Designing a minibinder for an Mce-associated membrane protein

This site on the Mce-associated membrane protein from Intrasporangiaceae mixes hydrophobic, polar and charged side chains across helices, loops and a strand. The problem for a 69-residue minibinder is to cover the oily surfaces without burying polar groups that lack partners. All structures and outcomes here come from computation, not from an assay.

Target: MVSRYYRDSVQGLYDPAKTNPSFFEASSIGSALVDNVNALNAAKAQKARLTGETKLKSVQHVDTDLAKDLKASPPTVPVVTFLVCYDVTGVNVLDRSGKSIVPTSRKATGLRLLGVVNYEYPSPDGWRVAYVQPKADKC

Starting binder: MEEIKRYIFSGENGLRELEAALNEVIHQALKKGAKFIEAEVLDEEDKQIRIVIFEKKGKITTYIFELKK

Structure prediction before any mutation:
């Protein structure tokens, strides 16, 4: 799921005008889904598009908690947590004229903690990235 | 036909509670066959707002999640 989430987050912005917000439902839920749609809306507003791919330099398993209690407050949902080193060097942001608008201040790599949840556990098709917490501006 | 539901979160655990509620709302809406239409994030001086919008059988339901800073 981690790889699909990063792929979808870029691919969904290749042609923002044609991307439906529901495109991101296959790999994200919660805050991660909202963040993907917010980025899509920003790309539409700027008439910008992405090219390339985010590269995953490492994906480290941090924790697994399979407790499921959908009646709890807040609900307890199975979660697997990963520490991800990503590299966006190969990702470009183009304006309407095809000119790169990537800021010179953009960090090439970063370290993030991803929470991957499954409301349909133990179904393997139920995993979605629910939250992404920045940890460092470099790996 | 439109409906707005607002949830306000604050304090030490406010972010965790907001994220859990947002996950649950999205999960339940999709499970019940609602179509996810739109989302937005607004970051104001005193609060962060997350919005999700669903449609089902012509009814629009907007969920607003506010986190007081």
């Amino acid at each position: 799921m981690v790889s699909r989430y990063y792929r979808d987050s870029v691919q969904g912005l290749y042609d923002p005008a044609k991307t439906n917000p529901s495109f991101f439902e296959a790999s994200s839920i919660g805050s991660a889904l909202v963040d993907n749609v917010n980025a899509l809306n920003a790309a539409k507003a700027q008439k910008a598009r992405l090219t390339g791919e985010t590269k995953l330099k490492s994906v480290q398993h941090v924790d697994t908690d399979l407790a499921k209690d959908l009646k709890a407050s807040p609900p307890t949902v199975p979660v697997v947590t990963f520490l991800v080193c990503y590299d966006v060097t190969g990702v470009n942001v183009l304006d309407r004229s095809g000119k790169s608008i990537v800021p010179t201040s953009r960090k090439a790599t970063g370290l993030r903690l991803l929470g991957v949840v499954n409301y349909e556990y133990p179904s393997p098709d139920g995993w979605r990235v629910a939250y992404v917490q920045p940890k460092a501006d470099k790996c | 036909m439109e409906e707005i539901k607002r949830y306000i979160f604050s304090g030490e655990n406010g972010l965790r509670e907001l994220e859990a509620a947002l996950n649950e709302v999205i999960h339940q809406a999709l499970k019940k066959g609602a179509k996810f239409i739109e989302a937005e994030v607004l970051d104001e001086e005193d609060k962060q707002i997350r919005i999700v919008i669903f449609e089902k059988k012509g009814k629009i339901t907007t969920y607003i999640f506010e986190l007081k800073k």

Replacements are always in the binder. Each design is compared with the working design, the best so far.

Design 1 makes L22V and E24G in the helix and E38K in the second strand. L22 rests on target G30 and V34, E24 meets target P75 and Y119, and E38 hydrogen-bonds to target N41. Would the prediction prefer this variant?

Result: No, the working design is strongly preferred. No reliable pose emerges, perhaps because smaller side chains cover less and glycine loosens the helix.

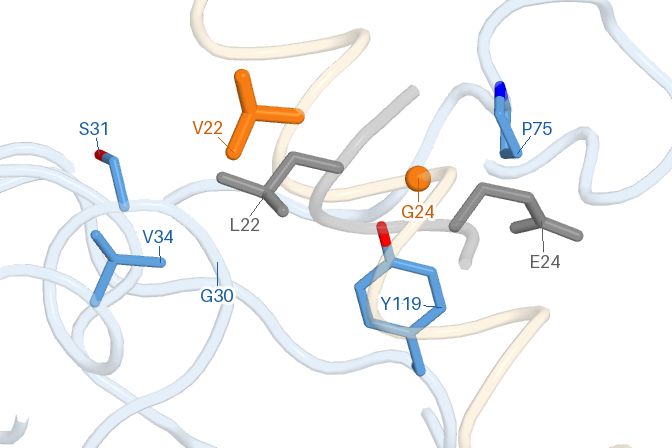
L22V and E24G near target G30, V34, P75 and Y119, with old side chains gray, new ones orange and target residues blue. Throughout, dashed lines are the polar contacts of just the one model drawn; the text goes by what most predictions agree on, which may be fewer bonds.

Design 2 combines I26L, E38D and A39Q. Helical I26 touches target I29, G30 and L33, E38 bonds to target N41, and strand residue A39 lies against target V34 and V37. Is it predicted to at least match the working design?

Result: No, it falls far short, with no dependable placement. Glutamine may be too large for the alanine's space.

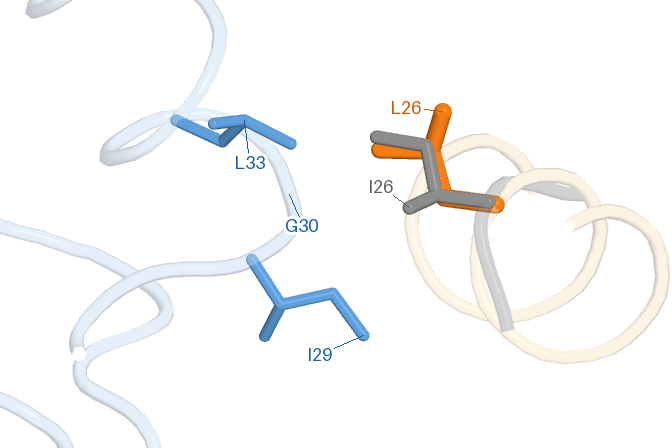
I26L, laid onto the earlier pose, near target I29, G30 and L33.

Design 3 pairs I26S, at that same hydrophobic patch, with V41L, where strand residue V41 touches target N38. Does this improve predicted binding?

Result: No, it is much worse, and the pose is uncertain. Serine probably leaves the patch poorly covered.

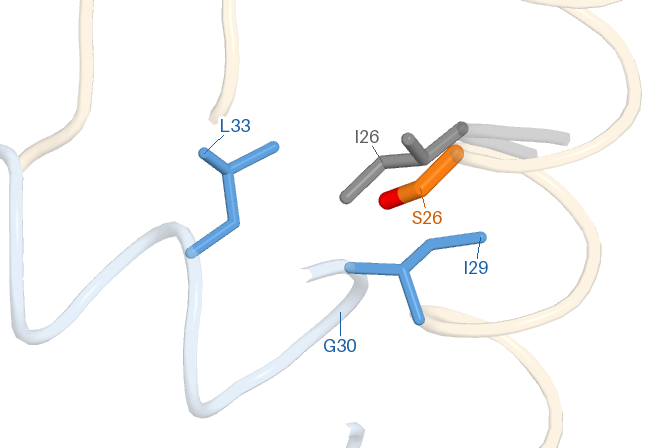
I26S beside target I29, G30 and L33.

Design 4 makes Y7K and D43E, at strand positions without steady target contacts. Would it be favored in the prediction?

Result: No, the working design wins by far. The variant has no convincing pose, which the contacts do not explain.

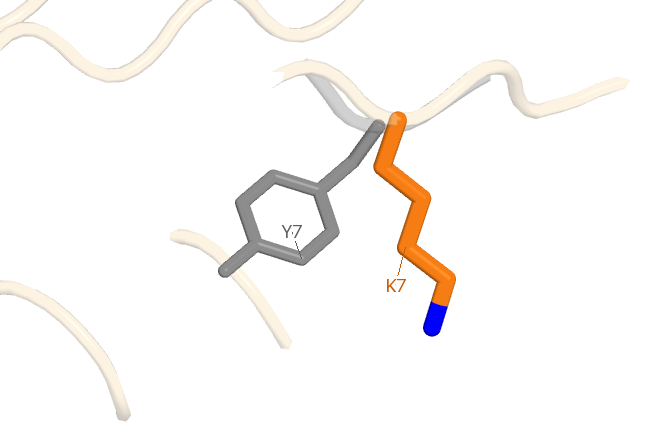
Y7K, laid onto the earlier pose, with no target residue close enough to draw.

Design 5 makes only E38Y, replacing the glutamate bonded to target N41. Does its predicted binding reach that of the working design?

Result: Yes, and surpasses it, so E38Y is carried forward. Tyrosine lies against target N41, and its broad ring may serve better than an exposed hydrogen bond, although binder I26 and F36 lose some packing.

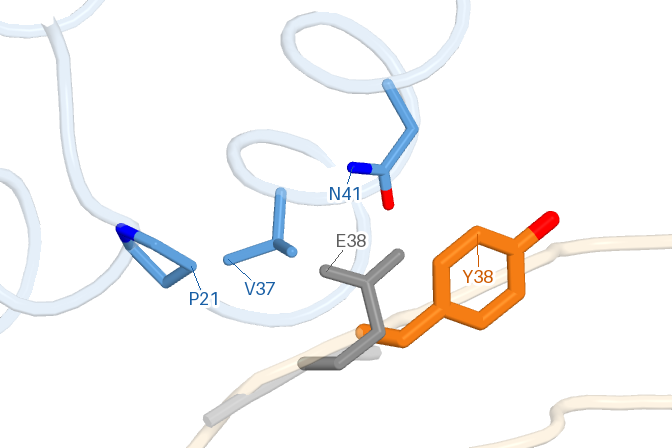
E38Y with target P21, V37 and N41.

Design 6 combines L22F, Y38L and I49K. L22 touches target G30, S31 and V34, Y38 touches target N41, and I49 in the third strand has no steady partner. Is this expected to make a better binder?

Result: No, a far worse one, without a trustworthy pose. Phenylalanine may crowd the target helix, though any of the replacements could be responsible.

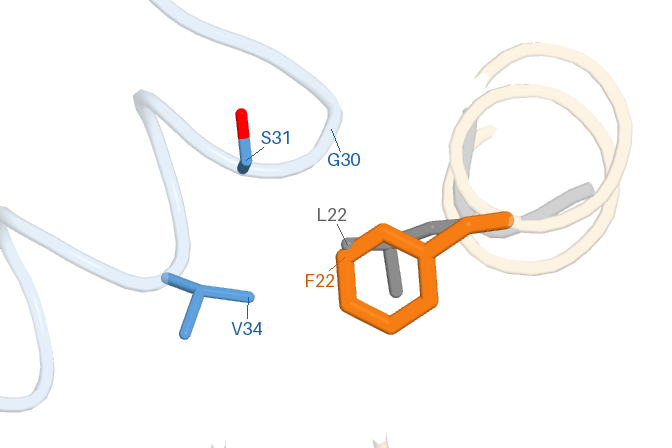
L22F near target G30, S31 and V34.

Design 7 makes N23A and E24F in the helix and F36L in the second strand. N23 touches target G30, E24 target P75, and F36 target L33 and V37. Would the prediction choose this variant?

Result: Yes, by a large margin, and it becomes the working design. A23 meets target Y119. F24 lies against target L70, P75 and Y119, with a backbone hydrogen bond to the last. L36 touches target P21 and L33 and makes a backbone bond to target E25, while binder I26 recovers its packing. Better hydrophobic fit is a likely reason, but no one replacement can be credited.

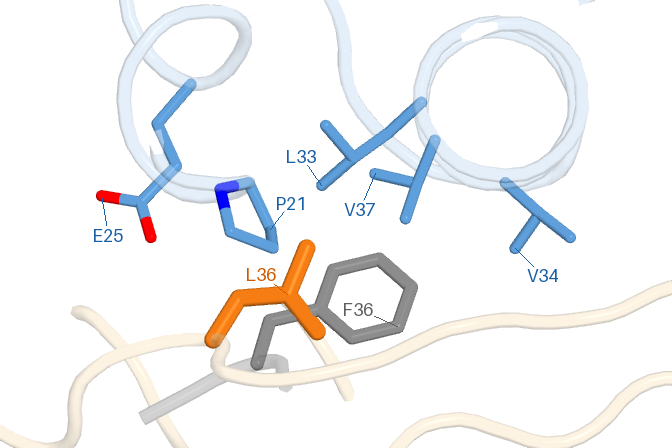
F36L among target P21, E25, L33, V34 and V37.

Design 8 combines L22H, A39V and V41N. L22 and A39 both touch target V34, and the backbones of A39 and V41 bond to target N41 and N38, respectively. Is it predicted to keep up with the working design?

Result: No, it trails badly and finds no reliable pose. Polarity at 22 or bulk at 39 may disturb the fit around target V34.

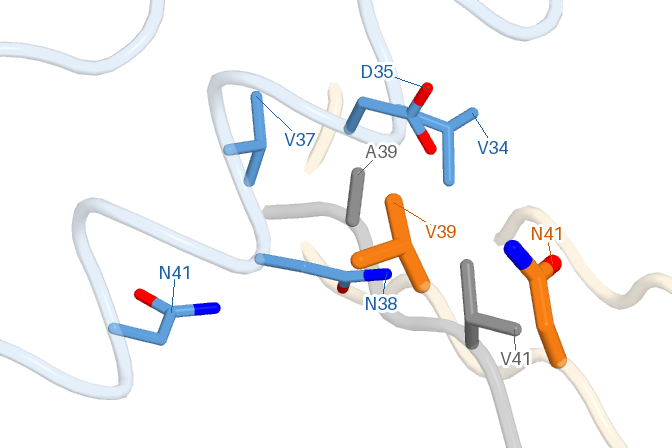
A39V and V41N near target V34, V37, N38 and N41.

Design 9 makes only A39S, at the methyl group facing target V34 and V37. Does it strengthen predicted binding?

Result: No, it weakens it greatly. Serine keeps alanine's contacts, but binder L36 leaves target P21, and binder V41 loses its backbone bond to target N38. A hydroxyl is probably costly against these valines. Together with the glutamine and valine variants, this suggests a small, nonpolar space.

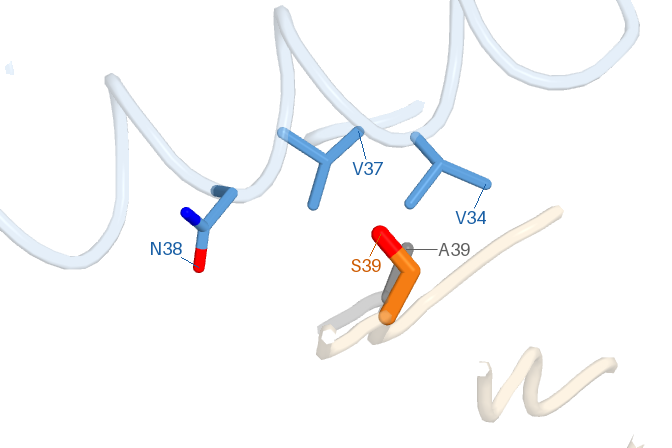
A39S facing target V34, V37 and N38.

Design 10 pairs A23Q with L36Q. A23 touches target Y119, and L36 covers target P21 and L33. Would this variant be the predicted choice?

Result: No, the working design is far ahead. The pose is unresolved, plausibly because both amides land on nonpolar surfaces.

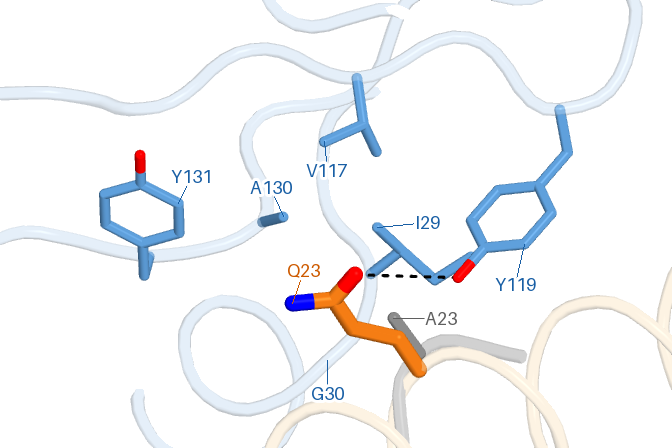
A23Q near target I29, G30, Y119 and Y131.

Design 11 makes E19Q, F24V and V41H. Helical E19 hydrogen-bonds to target S31, F24 spans target L70, P75 and Y119, and V41 bonds to target N38. Is it predicted to be at least as good?

Result: No, it falls short. H41 keeps the backbone bond, but Q19 only grazes target S31 and Y131, and V24 misses target L70. Lost reach and hydrogen bonding may both contribute.

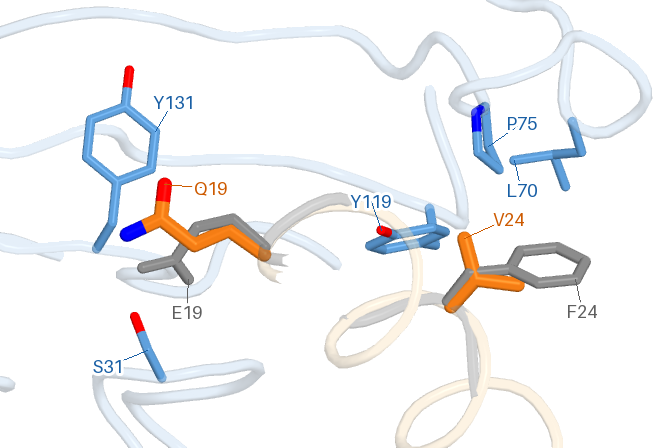
F24V and E19Q with target S31, L70, P75, Y119 and Y131.

Design 12 combines E19Q, L22F and H27E. E19 and L22 both contact target S31, and helical H27 leans on target Y119. Does the modelled binding improve?

Result: No, it is far worse, with no credible pose. Besides possible crowding at 22, the new glutamate may repel target E120.

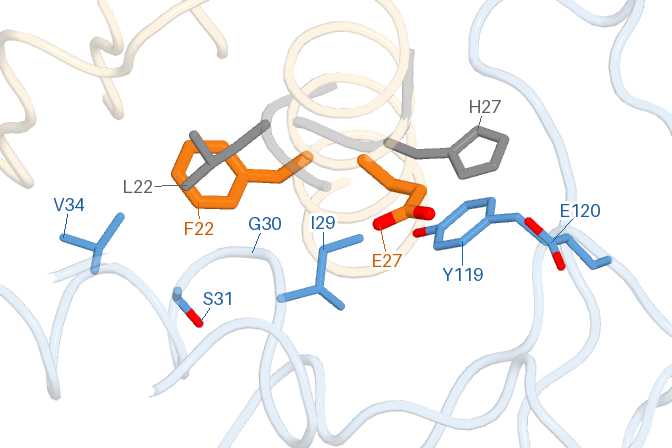
L22F and H27E near target G30, V34, Y119 and E120.

Design 13 pairs E19S with L22E, changing the hydrogen-bond partner of target S31 and the leucine on target G30, S31 and V34. Would the prediction favor it?

Result: No, it strongly favors the working design. S19 scarcely reaches the target. E22 keeps leucine's neighbors and bonds to the backbone of target S31, but binder F24, I26 and L36 each lose packing. The new bond probably cannot repay partly burying a charge.

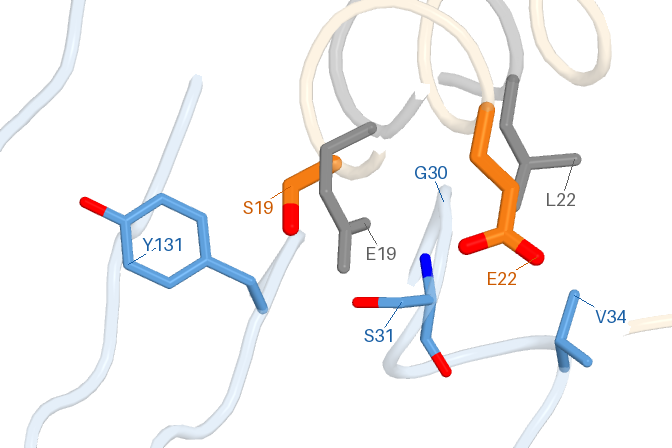
L22E and E19S near target G30, S31, V34 and Y131.

Design 14 makes R16Y, A23G and H27N in the helix. R16 brushes target P74, while A23 and H27 touch target Y119. Is it expected to hold level with the working design?

Result: Yes, it roughly matches it, and the working design stays. Y16 settles on target P74, G23 makes a backbone bond to target Y119, and N27 still touches that ring. The replacements may be individually mild or may offset one another.

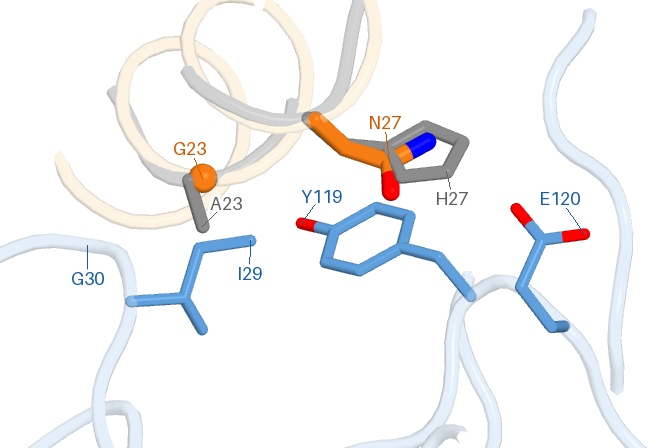
A23G and H27N with target I29, G30, Y119 and E120.

Design 15 makes only L36K, at the leucine that covers target P21 and L33 and bonds to target E25. Is the predicted binder better for it?

Result: No, it is much worse. Lysine loses those contacts and merely skims target V34, while binder L22 and I26 also lose packing. A charged side chain seems ill suited to this hydrophobic spot.

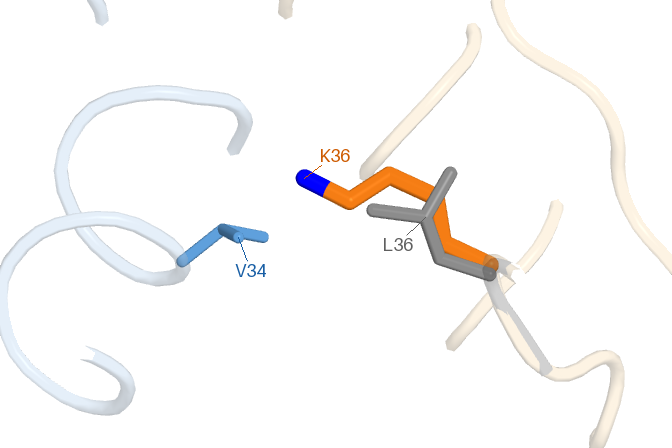
L36K near target V34, with the old binder laid onto the new pose.

Design 16 pairs H27Y with R50N. H27 touches target Y119, and R50 in the third strand hydrogen-bonds to target S31. Would it be preferred in the prediction?

Result: Yes, and it becomes the working design. Y27 lies against target Y119 and E120 and hydrogen-bonds to E120. N50 hardly reaches target V34, but binder V41 now rests on target V34 and N38. Tyrosine's longer reach plausibly helps, although its effect is not isolated.

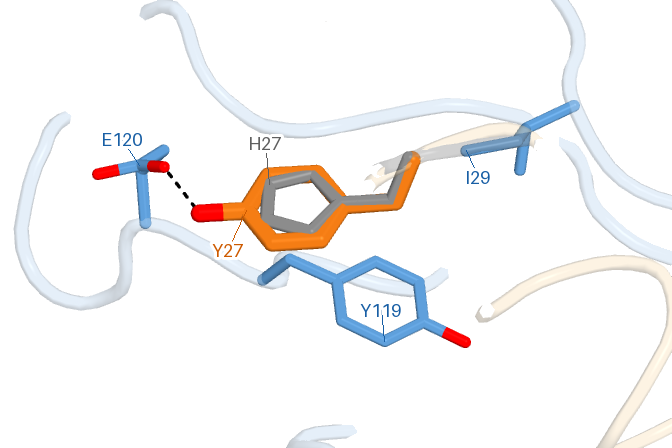
H27Y beside target I29, Y119 and E120.

Design 17 combines I8Y, L22I and L30K. I8 in the first strand has no steady partner, L22 touches target G30, S31 and V34, and helical L30 touches target E25. Is it predicted to do at least as well?

Result: Yes, about equally well, so nothing is carried forward. Y8 makes no steady contact, I22 loses target V34, and K30 nears the like-charged target R128. Isoleucine may be tolerated because it preserves leucine's size and hydrophobicity.

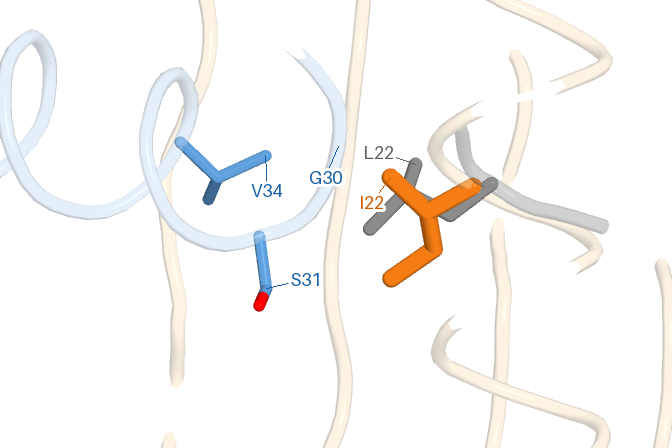
L22I with target G30, S31 and V34.

Design 18 pairs I26R with I37L. I26 covers target I29, G30 and L33, while strand residue I37 just brushes target P21. Does this raise predicted binding?

Result: No, it lowers it sharply, leaving no dependable pose. Arginine probably fits the oily patch poorly. The leucine and serine variants also fare badly, hinting that isoleucine's shape matters, though each includes other replacements.

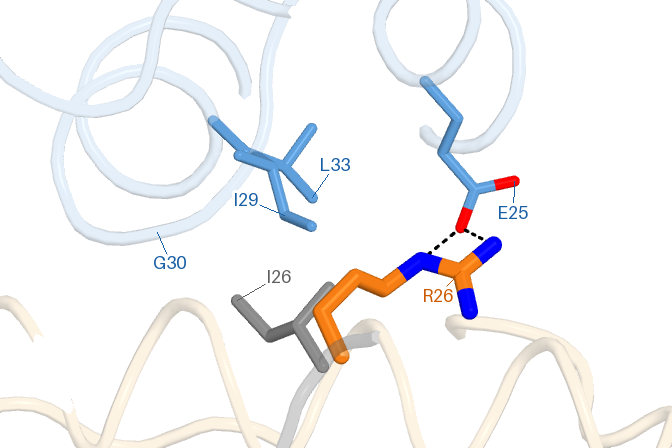
I26R near target E25, I29, G30 and L33.

The best overall is design 16, which carries N23A, E24F, H27Y, F36L, E38Y and R50N. It is predicted to bind far better than the start, with a confidently modelled interface.

Final binder: MEEIKRYIFSGENGLRELEAALAFVIYQALKKGAKLIYAEVLDEEDKQINIVIFEKKGKITTYIFELKK

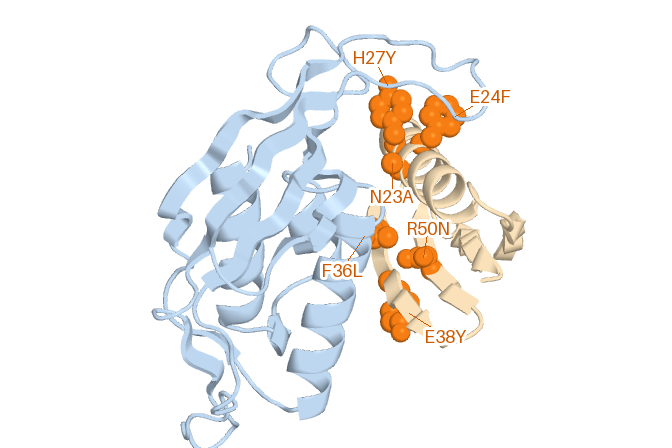
The final complex, with the target pale blue, the binder pale orange and the changed side chains as orange spheres.

The predictions favor close nonpolar packing along the target's I29 to V37 stretch: leucine or isoleucine at binder position 22, isoleucine at 26, leucine at 36 and alanine at 39. Around target Y119 they favor a small residue at binder 23, phenylalanine at 24 reaching target L70 and P75, and tyrosine at 27 bonding to target E120. The favored design also keeps binder E19 bonded to target S31, and binder Y38, although that ring's contact with target N41 does not persist.

The clearest things to avoid, each predicted from a single replacement, are a hydroxyl at binder 39 and a lysine at 36. Combined replacements also argue, less firmly, against polar or aromatic side chains at 22, polar ones at 26 and extra bulk at 39.